# Mutating a nanobody against GroES

The target is the co-chaperonin GroES from a Chloroflexota bacterium.

Target sequence: MATELKPLNDRIVIKPLQQEQVLSSGIVIPDSAKEKPQQGEVIAIGPGKRDDDGNRVPLDIEMGDRILYKKYTGQEIQIDNEDLIVLEEREVLAKLIV

Starting nanobody, numbered sequentially along the chain: EVQLVESGGGLVQPGGSLRLSCAASGSIGRILTQAWYRQAPGKGRELVAGITSGGSTYYADSVKGRFTISRDNAKNTLYLQMNSLRPEDTAVYYCAFHIAGSDGRSFVYYWGQGTLVTVSS

Predicted starting complex, target first:
Amino acid sequence: MATELKPLNDRIVIKPLQQEQVLSSGIVIPDSAKEKPQQGEVIAIGPGKRDDDGNRVPLDIEMGDRILYKKYTGQEIQIDNEDLIVLEEREVLAKLIV
Amino acid sequence: EVQLVESGGGLVQPGGSLRLSCAASGSIGRILTQAWYRQAPGKGRELVAGITSGGSTYYADSVKGRFTISRDNAKNTLYLQMNSLRPEDTAVYYCAFHIAGSDGRSFVYYWGQGTLVTVSS
Repeated sequence: MATELKPLNDRIVIKPLQQEQVLSSGIVIPDSAKEKPQQGEVIAIGPGKRDDDGNRVPLDIEMGDRILYKKYTGQEIQIDNEDLIVLEEREVLAKLIV
Repeated sequence: EVQLVESGGGLVQPGGSLRLSCAASGSIGRILTQAWYRQAPGKGRELVAGITSGGSTYYADSVKGRFTISRDNAKNTLYLQMNSLRPEDTAVYYCAFHIAGSDGRSFVYYWGQGTLVTVSS
């Protein structure tokens, strides 16, 4: 049994990895004063949003990228008992090189 | 087209160990994430452990320090080493793979049939 999901425009689907608090890249994120960013792995990407001329603008995000995003951002969805998040490209804070 | 088969479940006493395996067969494209989930009777399915395409691992808080996820990419096999088992670990354990779709921008999600782990004295 298989489900396929194809995001539209500049949307991406990520698998959240909320169990880790310290980034592998060595970036230190203050834990007491601000919302802590979350990590996820990109498992689907859209074709890009259209510019004023109707051309697709490709995403800077690729399948398999590890990304940081702000907690409580995007749309939570559940597919086959798996919790996933749909984000727009602008809601991604950074890519992690891991 | 892709089949996942779990094995290694069984009955074990508290404090014991088990090693689960999940073998993938068929037309296996690019694997993105691989994970183990579990479902206890009357409860929802929950994430136990996962491994990203790049090899980073992550665990549910309830199993950190006791369970270890690993894989053998040459055999398309995912493993879960479960140590210091507790009665609350009793569940059916499922493996799941996200595999990239043919257009390279989507995923197809595959699940195994599950293997029962019972931890009781």

All structures and binding effects here come from computed models of the complex and their scores, not from measurement.

## 1. Tyrosine 110 to tryptophan

What happens when the binder's CDR3 takes the mutation tyrosine 110 to tryptophan?

Prediction: The variant is a poorer predicted binder than the starting design. Tyr110 rests against target Ala2, whereas the tryptophan variant has no reliably modelled complex. The larger ring may fit badly there.

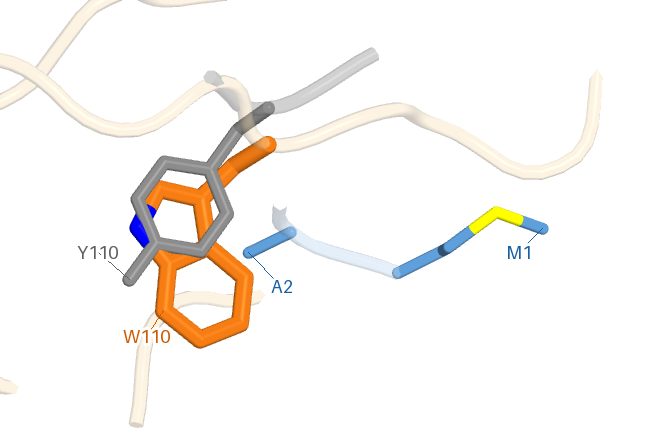
Tyrosine 110 to tryptophan near target Met1 and Ala2, with the old side chain gray, the new one orange and target residues blue. In every panel, a dashed line is a polar contact in that particular model; the description keeps to bonds found in a majority of the models.

## 2. Threonine 33 to isoleucine

How does threonine 33 to isoleucine, in CDR1, fare?

Prediction: It is expected to give a stronger binder, and becomes the running best. Thr33 lay against target Glu41, while Ile33 meets target Lys15 and Ile43, whose hydrocarbon portions plausibly suit a nonpolar neighbor. The binder's framework gains contacts with target Asn81 and Glu82, although binder His98 loses its hydrogen bond to Glu82 and binder Asp103 its salt bridge to target Lys6.

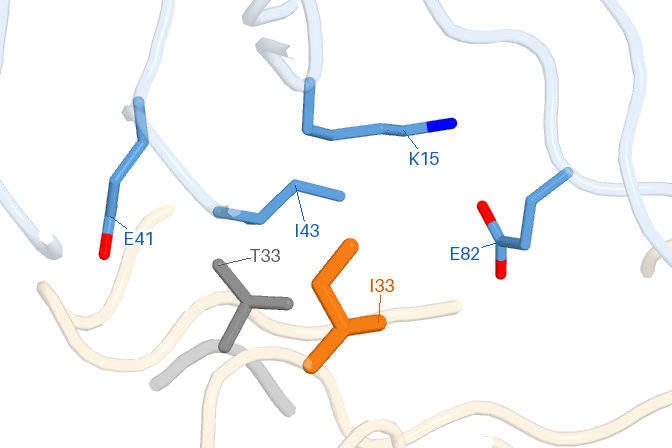
Threonine 33 to isoleucine, with target Lys15, Glu41, Ile43 and Glu82.

## 3. Valine 108 to asparagine

What follows from valine 108 to asparagine in CDR3?

Prediction: The mutation is predicted to be deleterious. Val108 packs against target Ala2 and Glu4, and with asparagine the binder's placement becomes uncertain. A polar amide may be a poor substitute for valine's compact, nonpolar branch.

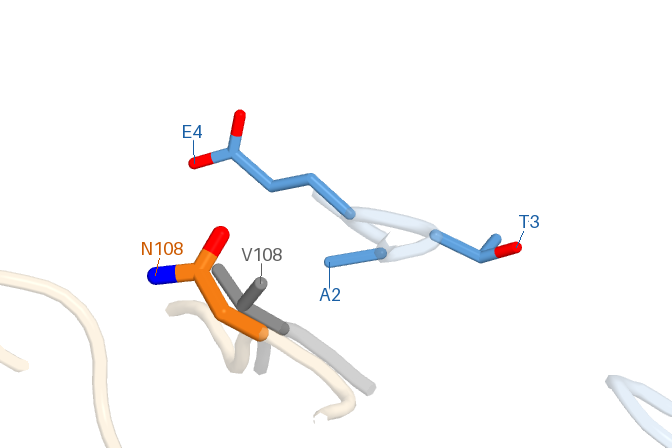
Valine 108 to asparagine beside target Ala2, Thr3 and Glu4.

## 4. Serine 106 to alanine

Does serine 106 to alanine, also in CDR3, make a difference?

Prediction: This variant is far inferior by the score. Ser106 hydrogen-bonds to target Glu4 and nestles against it and target Lys6. The alanine variant yields no dependable model, and since it lacks only the hydroxyl, that group probably helps anchor the loop.

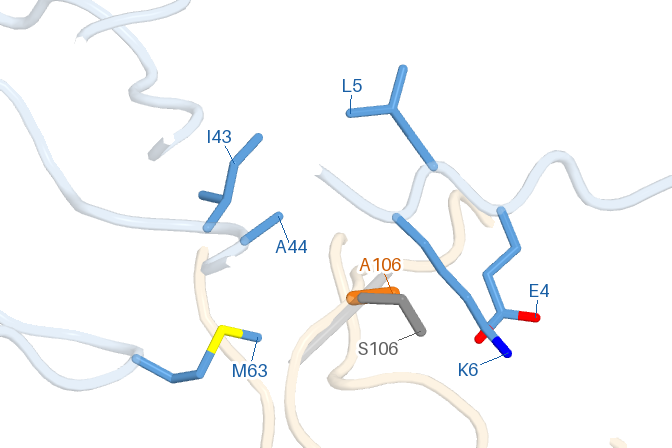
Serine 106 to alanine, with target Glu4, Leu5 and Lys6.

## 5. Arginine 105 to phenylalanine

One position earlier, what does arginine 105 to phenylalanine do?

Prediction: A much weaker binder is expected. Arg105 forms a backbone-to-backbone hydrogen bond with target Ile45 and lies along that residue and target Pro47. Phenylalanine leaves the complex poorly defined, perhaps because a rigid ring cannot follow this surface as a flexible chain can.

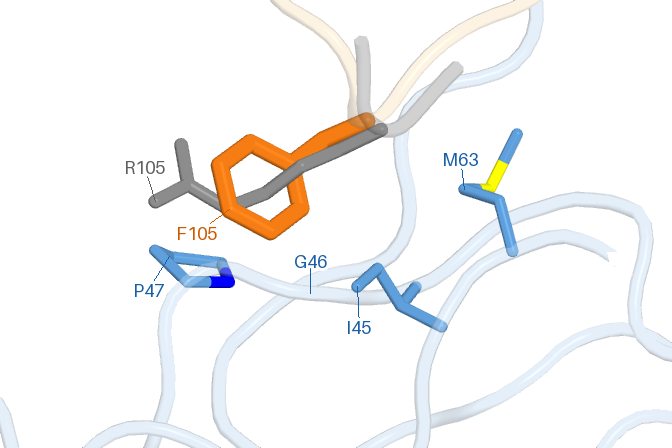
Arginine 105 to phenylalanine, laid onto the earlier design's pose, near target Ile45, Gly46 and Pro47.

## 6. Isoleucine 33 to valine and serine 106 to asparagine

What if isoleucine 33 to valine in CDR1 accompanies serine 106 to asparagine in CDR3?

Prediction: The pair makes a far poorer predicted binder, with no trustworthy placement. Valine shortens the side chain that reached target Lys15 and Ile43, while asparagine enlarges the one bonded to target Glu4. Either or both could be responsible.

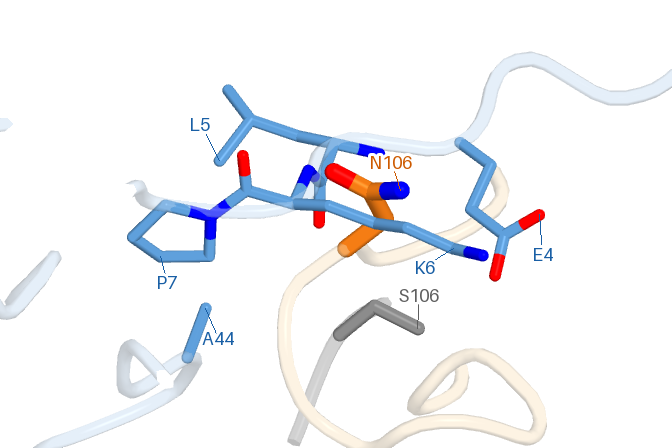
Serine 106 to asparagine, laid onto the earlier design's pose, near target Glu4, Leu5 and Lys6.

## 7. Tyrosine 110 to phenylalanine

How does CDR3 respond to tyrosine 110 to phenylalanine?

Prediction: The mutation is predicted to be neutral, so Tyr110 stays. Phenylalanine only grazes target Ala2, where tyrosine packed, suggesting that neither the hydroxyl nor that contact contributes much.

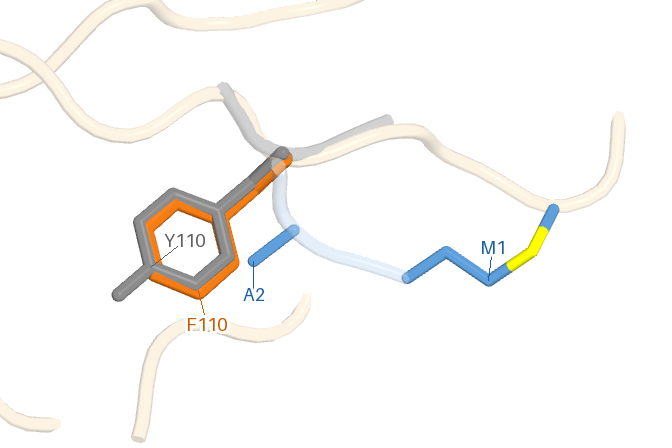
Tyrosine 110 to phenylalanine beside target Met1 and Ala2.

## 8. Tyrosine 110 to arginine

And what about tyrosine 110 to arginine?

Prediction: By the score, this variant is far inferior. A charged chain replaces the ring beside target Ala2, and the complex cannot be modelled with confidence. Losing so modest a contact does not explain the drop.

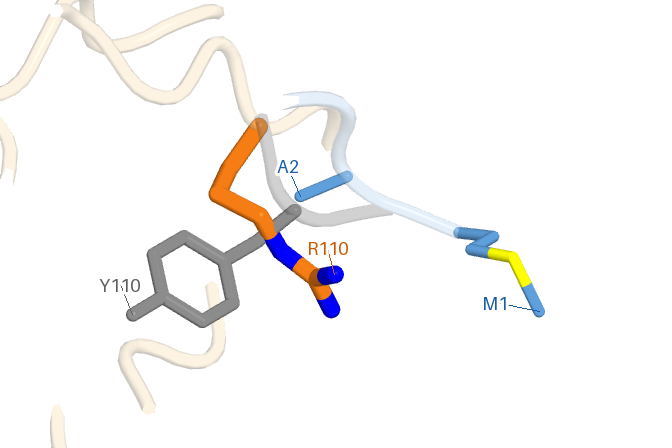
Tyrosine 110 to arginine near target Met1 and Ala2.

## 9. Alanine 35 to asparagine

What comes of alanine 35 to asparagine in CDR1?

Prediction: The variant is a better predicted binder and takes over as the running best. Ala35 hardly reaches target Glu82, but Asn35 hydrogen-bonds to it, a likely benefit of offering a donor to a carboxylate. Binder His98 regains its bond to Glu82 as binder Tyr37 and Tyr58 lose theirs, and the backbone of binder Thr57 bonds to target Gln21.

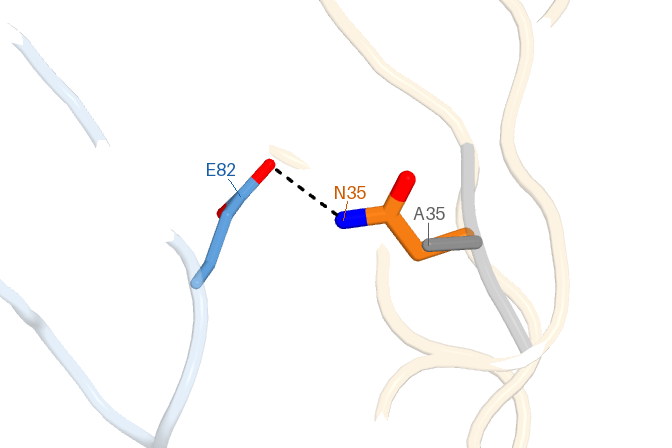
Alanine 35 to asparagine, with target Glu82.

## 10. Valine 108 to phenylalanine

What is the effect of valine 108 to phenylalanine in CDR3?

Prediction: The variant is expected to be a weaker binder. Phe108 keeps valine's contact with target Glu4 but not Ala2, and binder Tyr37 loses a hydrogen bond to the backbone of target Asp80. Nonpolar character alone seems insufficient here.

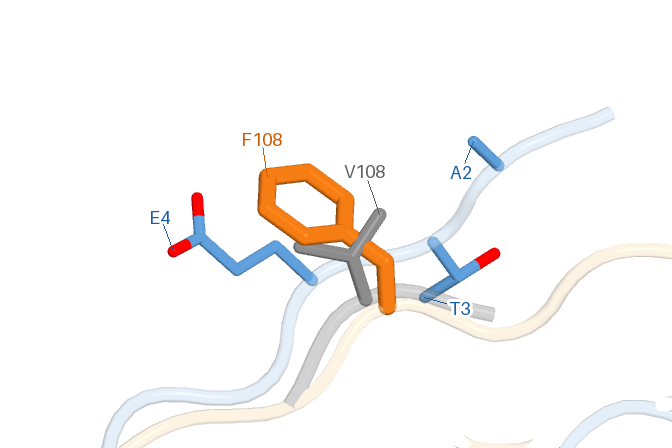
Valine 108 to phenylalanine beside target Ala2, Thr3 and Glu4.

## 11. Threonine 52 to glutamate

In CDR2, how does threonine 52 to glutamate turn out?

Prediction: It is predicted to be strongly deleterious. Thr52 packs against target Glu41 and hydrogen-bonds to it. Glu52 gains contact with target Leu17 and a salt bridge to target Arg66, but replaces that hydrogen bond with a negative charge near Glu41, probably a costly exchange. Binder Arg30 and Leu32 also stop packing against target Met63.

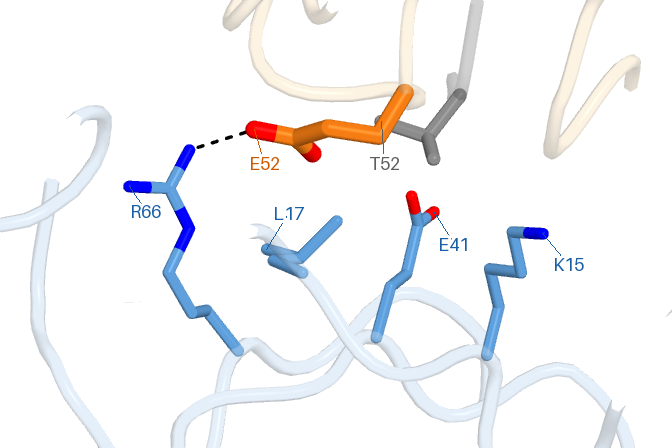
Threonine 52 to glutamate among target Lys15, Leu17, Glu41 and Arg66.

## 12. Serine 53 to aspartate

Next door, what does serine 53 to aspartate bring?

Prediction: The variant is about level by the score, and Ser53 remains. Serine hydrogen-bonds to target Glu41, and Asp53 does so through its backbone. That bond may help explain why a like charge near Glu41 is tolerated here.

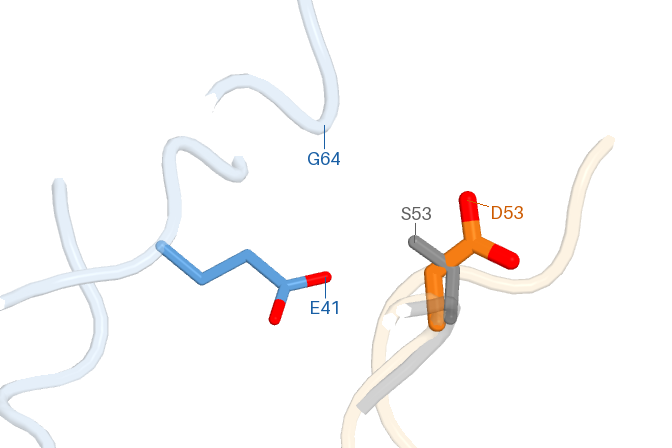
Serine 53 to aspartate, with target Glu41 and Gly64.

## 13. Tyrosine 110 to arginine

With Asn35 now in the binder, how does tyrosine 110 to arginine fare?

Prediction: This time it is predicted to be neutral, and is not kept. Arg110 just brushes target Ala2, and binder Tyr109 loses its backbone hydrogen bond to target Thr3. The contacts do not explain the contrast with variant 8, which cautions against generalizing from one background.

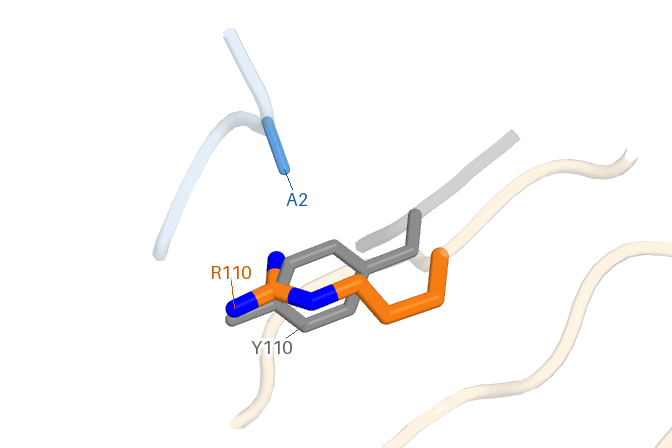
Tyrosine 110 to arginine beside target Ala2.

## 14. Serine 56 to tyrosine

What happens with serine 56 to tyrosine in CDR2?

Prediction: The variant is superior by the score and becomes the running best. Ser56 hydrogen-bonded to target Arg66, whereas Tyr56 lies against target Leu17 and bonds to the backbone of target Gln18. A ring with a polar tip appears to suit this loop, despite the loss of other contacts with target Gln18, Gln21 and Leu84.

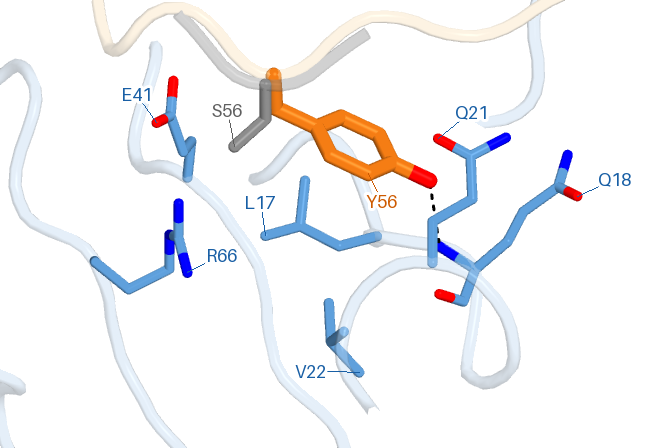
Serine 56 to tyrosine, with target Leu17, Gln18, Gln21 and Arg66.

## 15. Tyrosine 109 to glycine

What does tyrosine 109 to glycine do in CDR3?

Prediction: Binding is expected to be about unchanged, so the running best stands. The ring's packing against target Asp80 disappears, but the backbone hydrogen bond to target Thr3 survives, suggesting that the side chain is dispensable. Binder Tyr58 gains a bond to target Glu82 as binder His98 loses one.

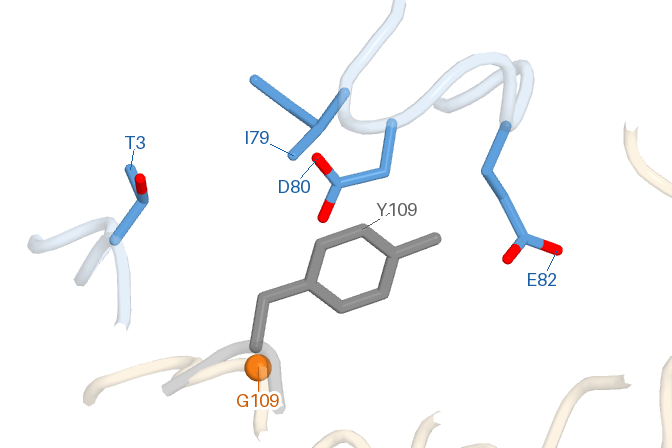
Tyrosine 109 to glycine near target Thr3, Asp80 and Glu82.

## 16. Valine 108 to histidine

How does valine 108 to histidine compare with the running best?

Prediction: It gives a poorer predicted binder. Like phenylalanine, histidine touches target Glu4 but loses Ala2. With an amide and both rings disfavored, valine's small, branched shape seems the best fit among those tried.

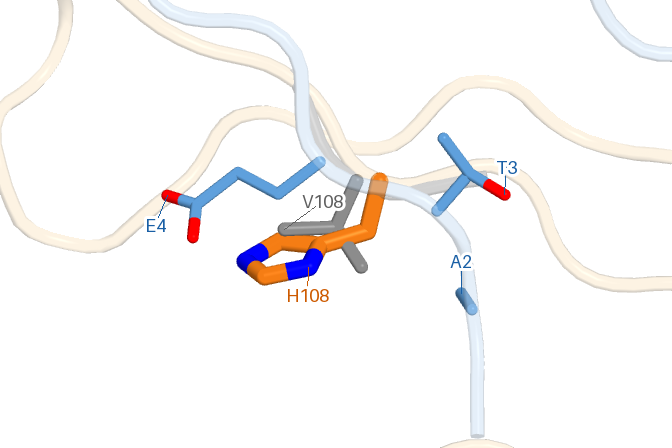
Valine 108 to histidine beside target Ala2, Thr3 and Glu4.

## 17. Tyrosine 56 to phenylalanine

Back in CDR2, what is the effect of tyrosine 56 to phenylalanine?

Prediction: A weaker binder is expected. The ring still meets target Leu17, but the hydrogen bond to the backbone of target Gln18 is gone. Because only the hydroxyl is removed, that bond likely supplies part of tyrosine's advantage.

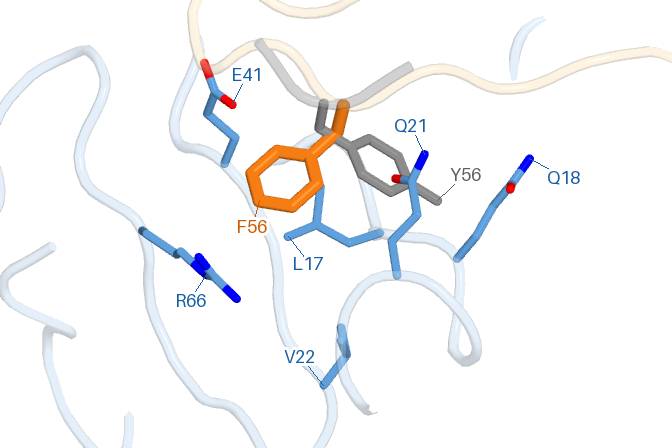
Tyrosine 56 to phenylalanine, with target Leu17, Gln18 and Gln21.

## 18. Histidine 98 to lysine and tyrosine 109 to glycine

What results from combining histidine 98 to lysine with tyrosine 109 to glycine in CDR3?

Prediction: The pair is predicted to be beneficial, and both mutations are kept. His98 packed against and hydrogen-bonded to target Glu82, while Lys98 forms a salt bridge with it. Gly109 again gives up target Asp80 but keeps the backbone bond to target Thr3. Binder Leu47 and Tyr58 gain contacts with Glu82, and binder Val108 and Tyr110 leave target Ala2. Since glycine alone was neutral, lysine's positive charge probably drives the gain, though it may need glycine alongside it.

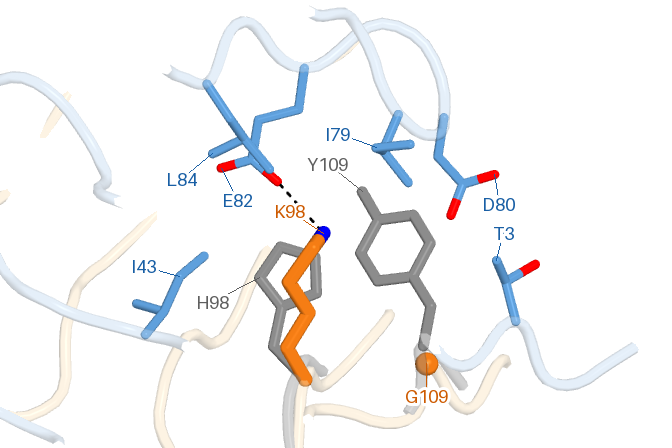
Histidine 98 to lysine and tyrosine 109 to glycine, with target Thr3, Asp80 and Glu82.

## What this target wants

The best design overall carries Ile33, Asn35, Tyr56, Lys98 and Gly109. It is a far better predicted binder than the start, with a confidently modelled interface.

Final sequence: EVQLVESGGGLVQPGGSLRLSCAASGSIGRILIQNWYRQAPGKGRELVAGITSGGYTYYADSVKGRFTISRDNAKNTLYLQMNSLRPEDTAVYYCAFKIAGSDGRSFVGYWGQGTLVTVSS

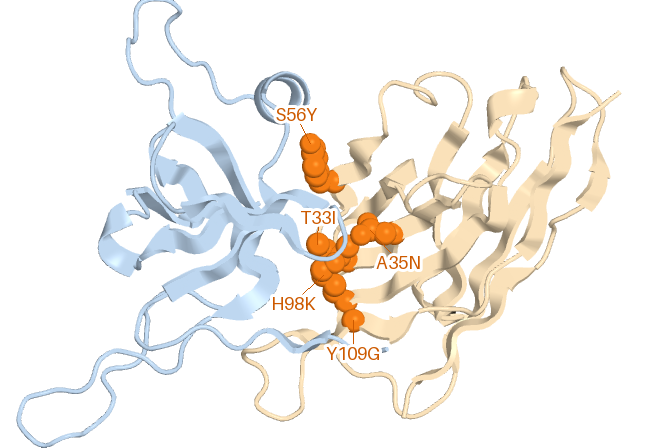
The whole final complex, with the target pale blue, the binder pale orange and side chains that differ from the start as orange spheres.

The predictions favor surrounding target Glu82 with hydrogen-bond donors and positive charge, supplied by binder Asn35, Tyr58 and Lys98. They favor nonpolar isoleucine at binder position 33, against target Lys15 and Ile43, and tyrosine at 56, with its ring on target Leu17 and its hydroxyl reaching the Gln18 backbone.

In the model, binder residues 105, 107 and 109 pair backbone to backbone with target Ile45, Leu5 and Thr3. Binder Phe107, never mutated, also covers the nonpolar patch of target Leu5, Ile43, Ala44 and Leu84. Around it, the predictions favor keeping long, flexible Arg105, the hydroxyl of Ser106 and compact Val108, while position 109 can do without a side chain.

They disfavor a ring at binder position 105, alanine at 106, and an amide or ring at 108. Position 110 accepts phenylalanine but not tryptophan, and arginine there is unreliable. Beside target Glu41, an acid is tolerated at binder position 53 but is best avoided at 52, where the predictions favor hydrogen-bonding threonine.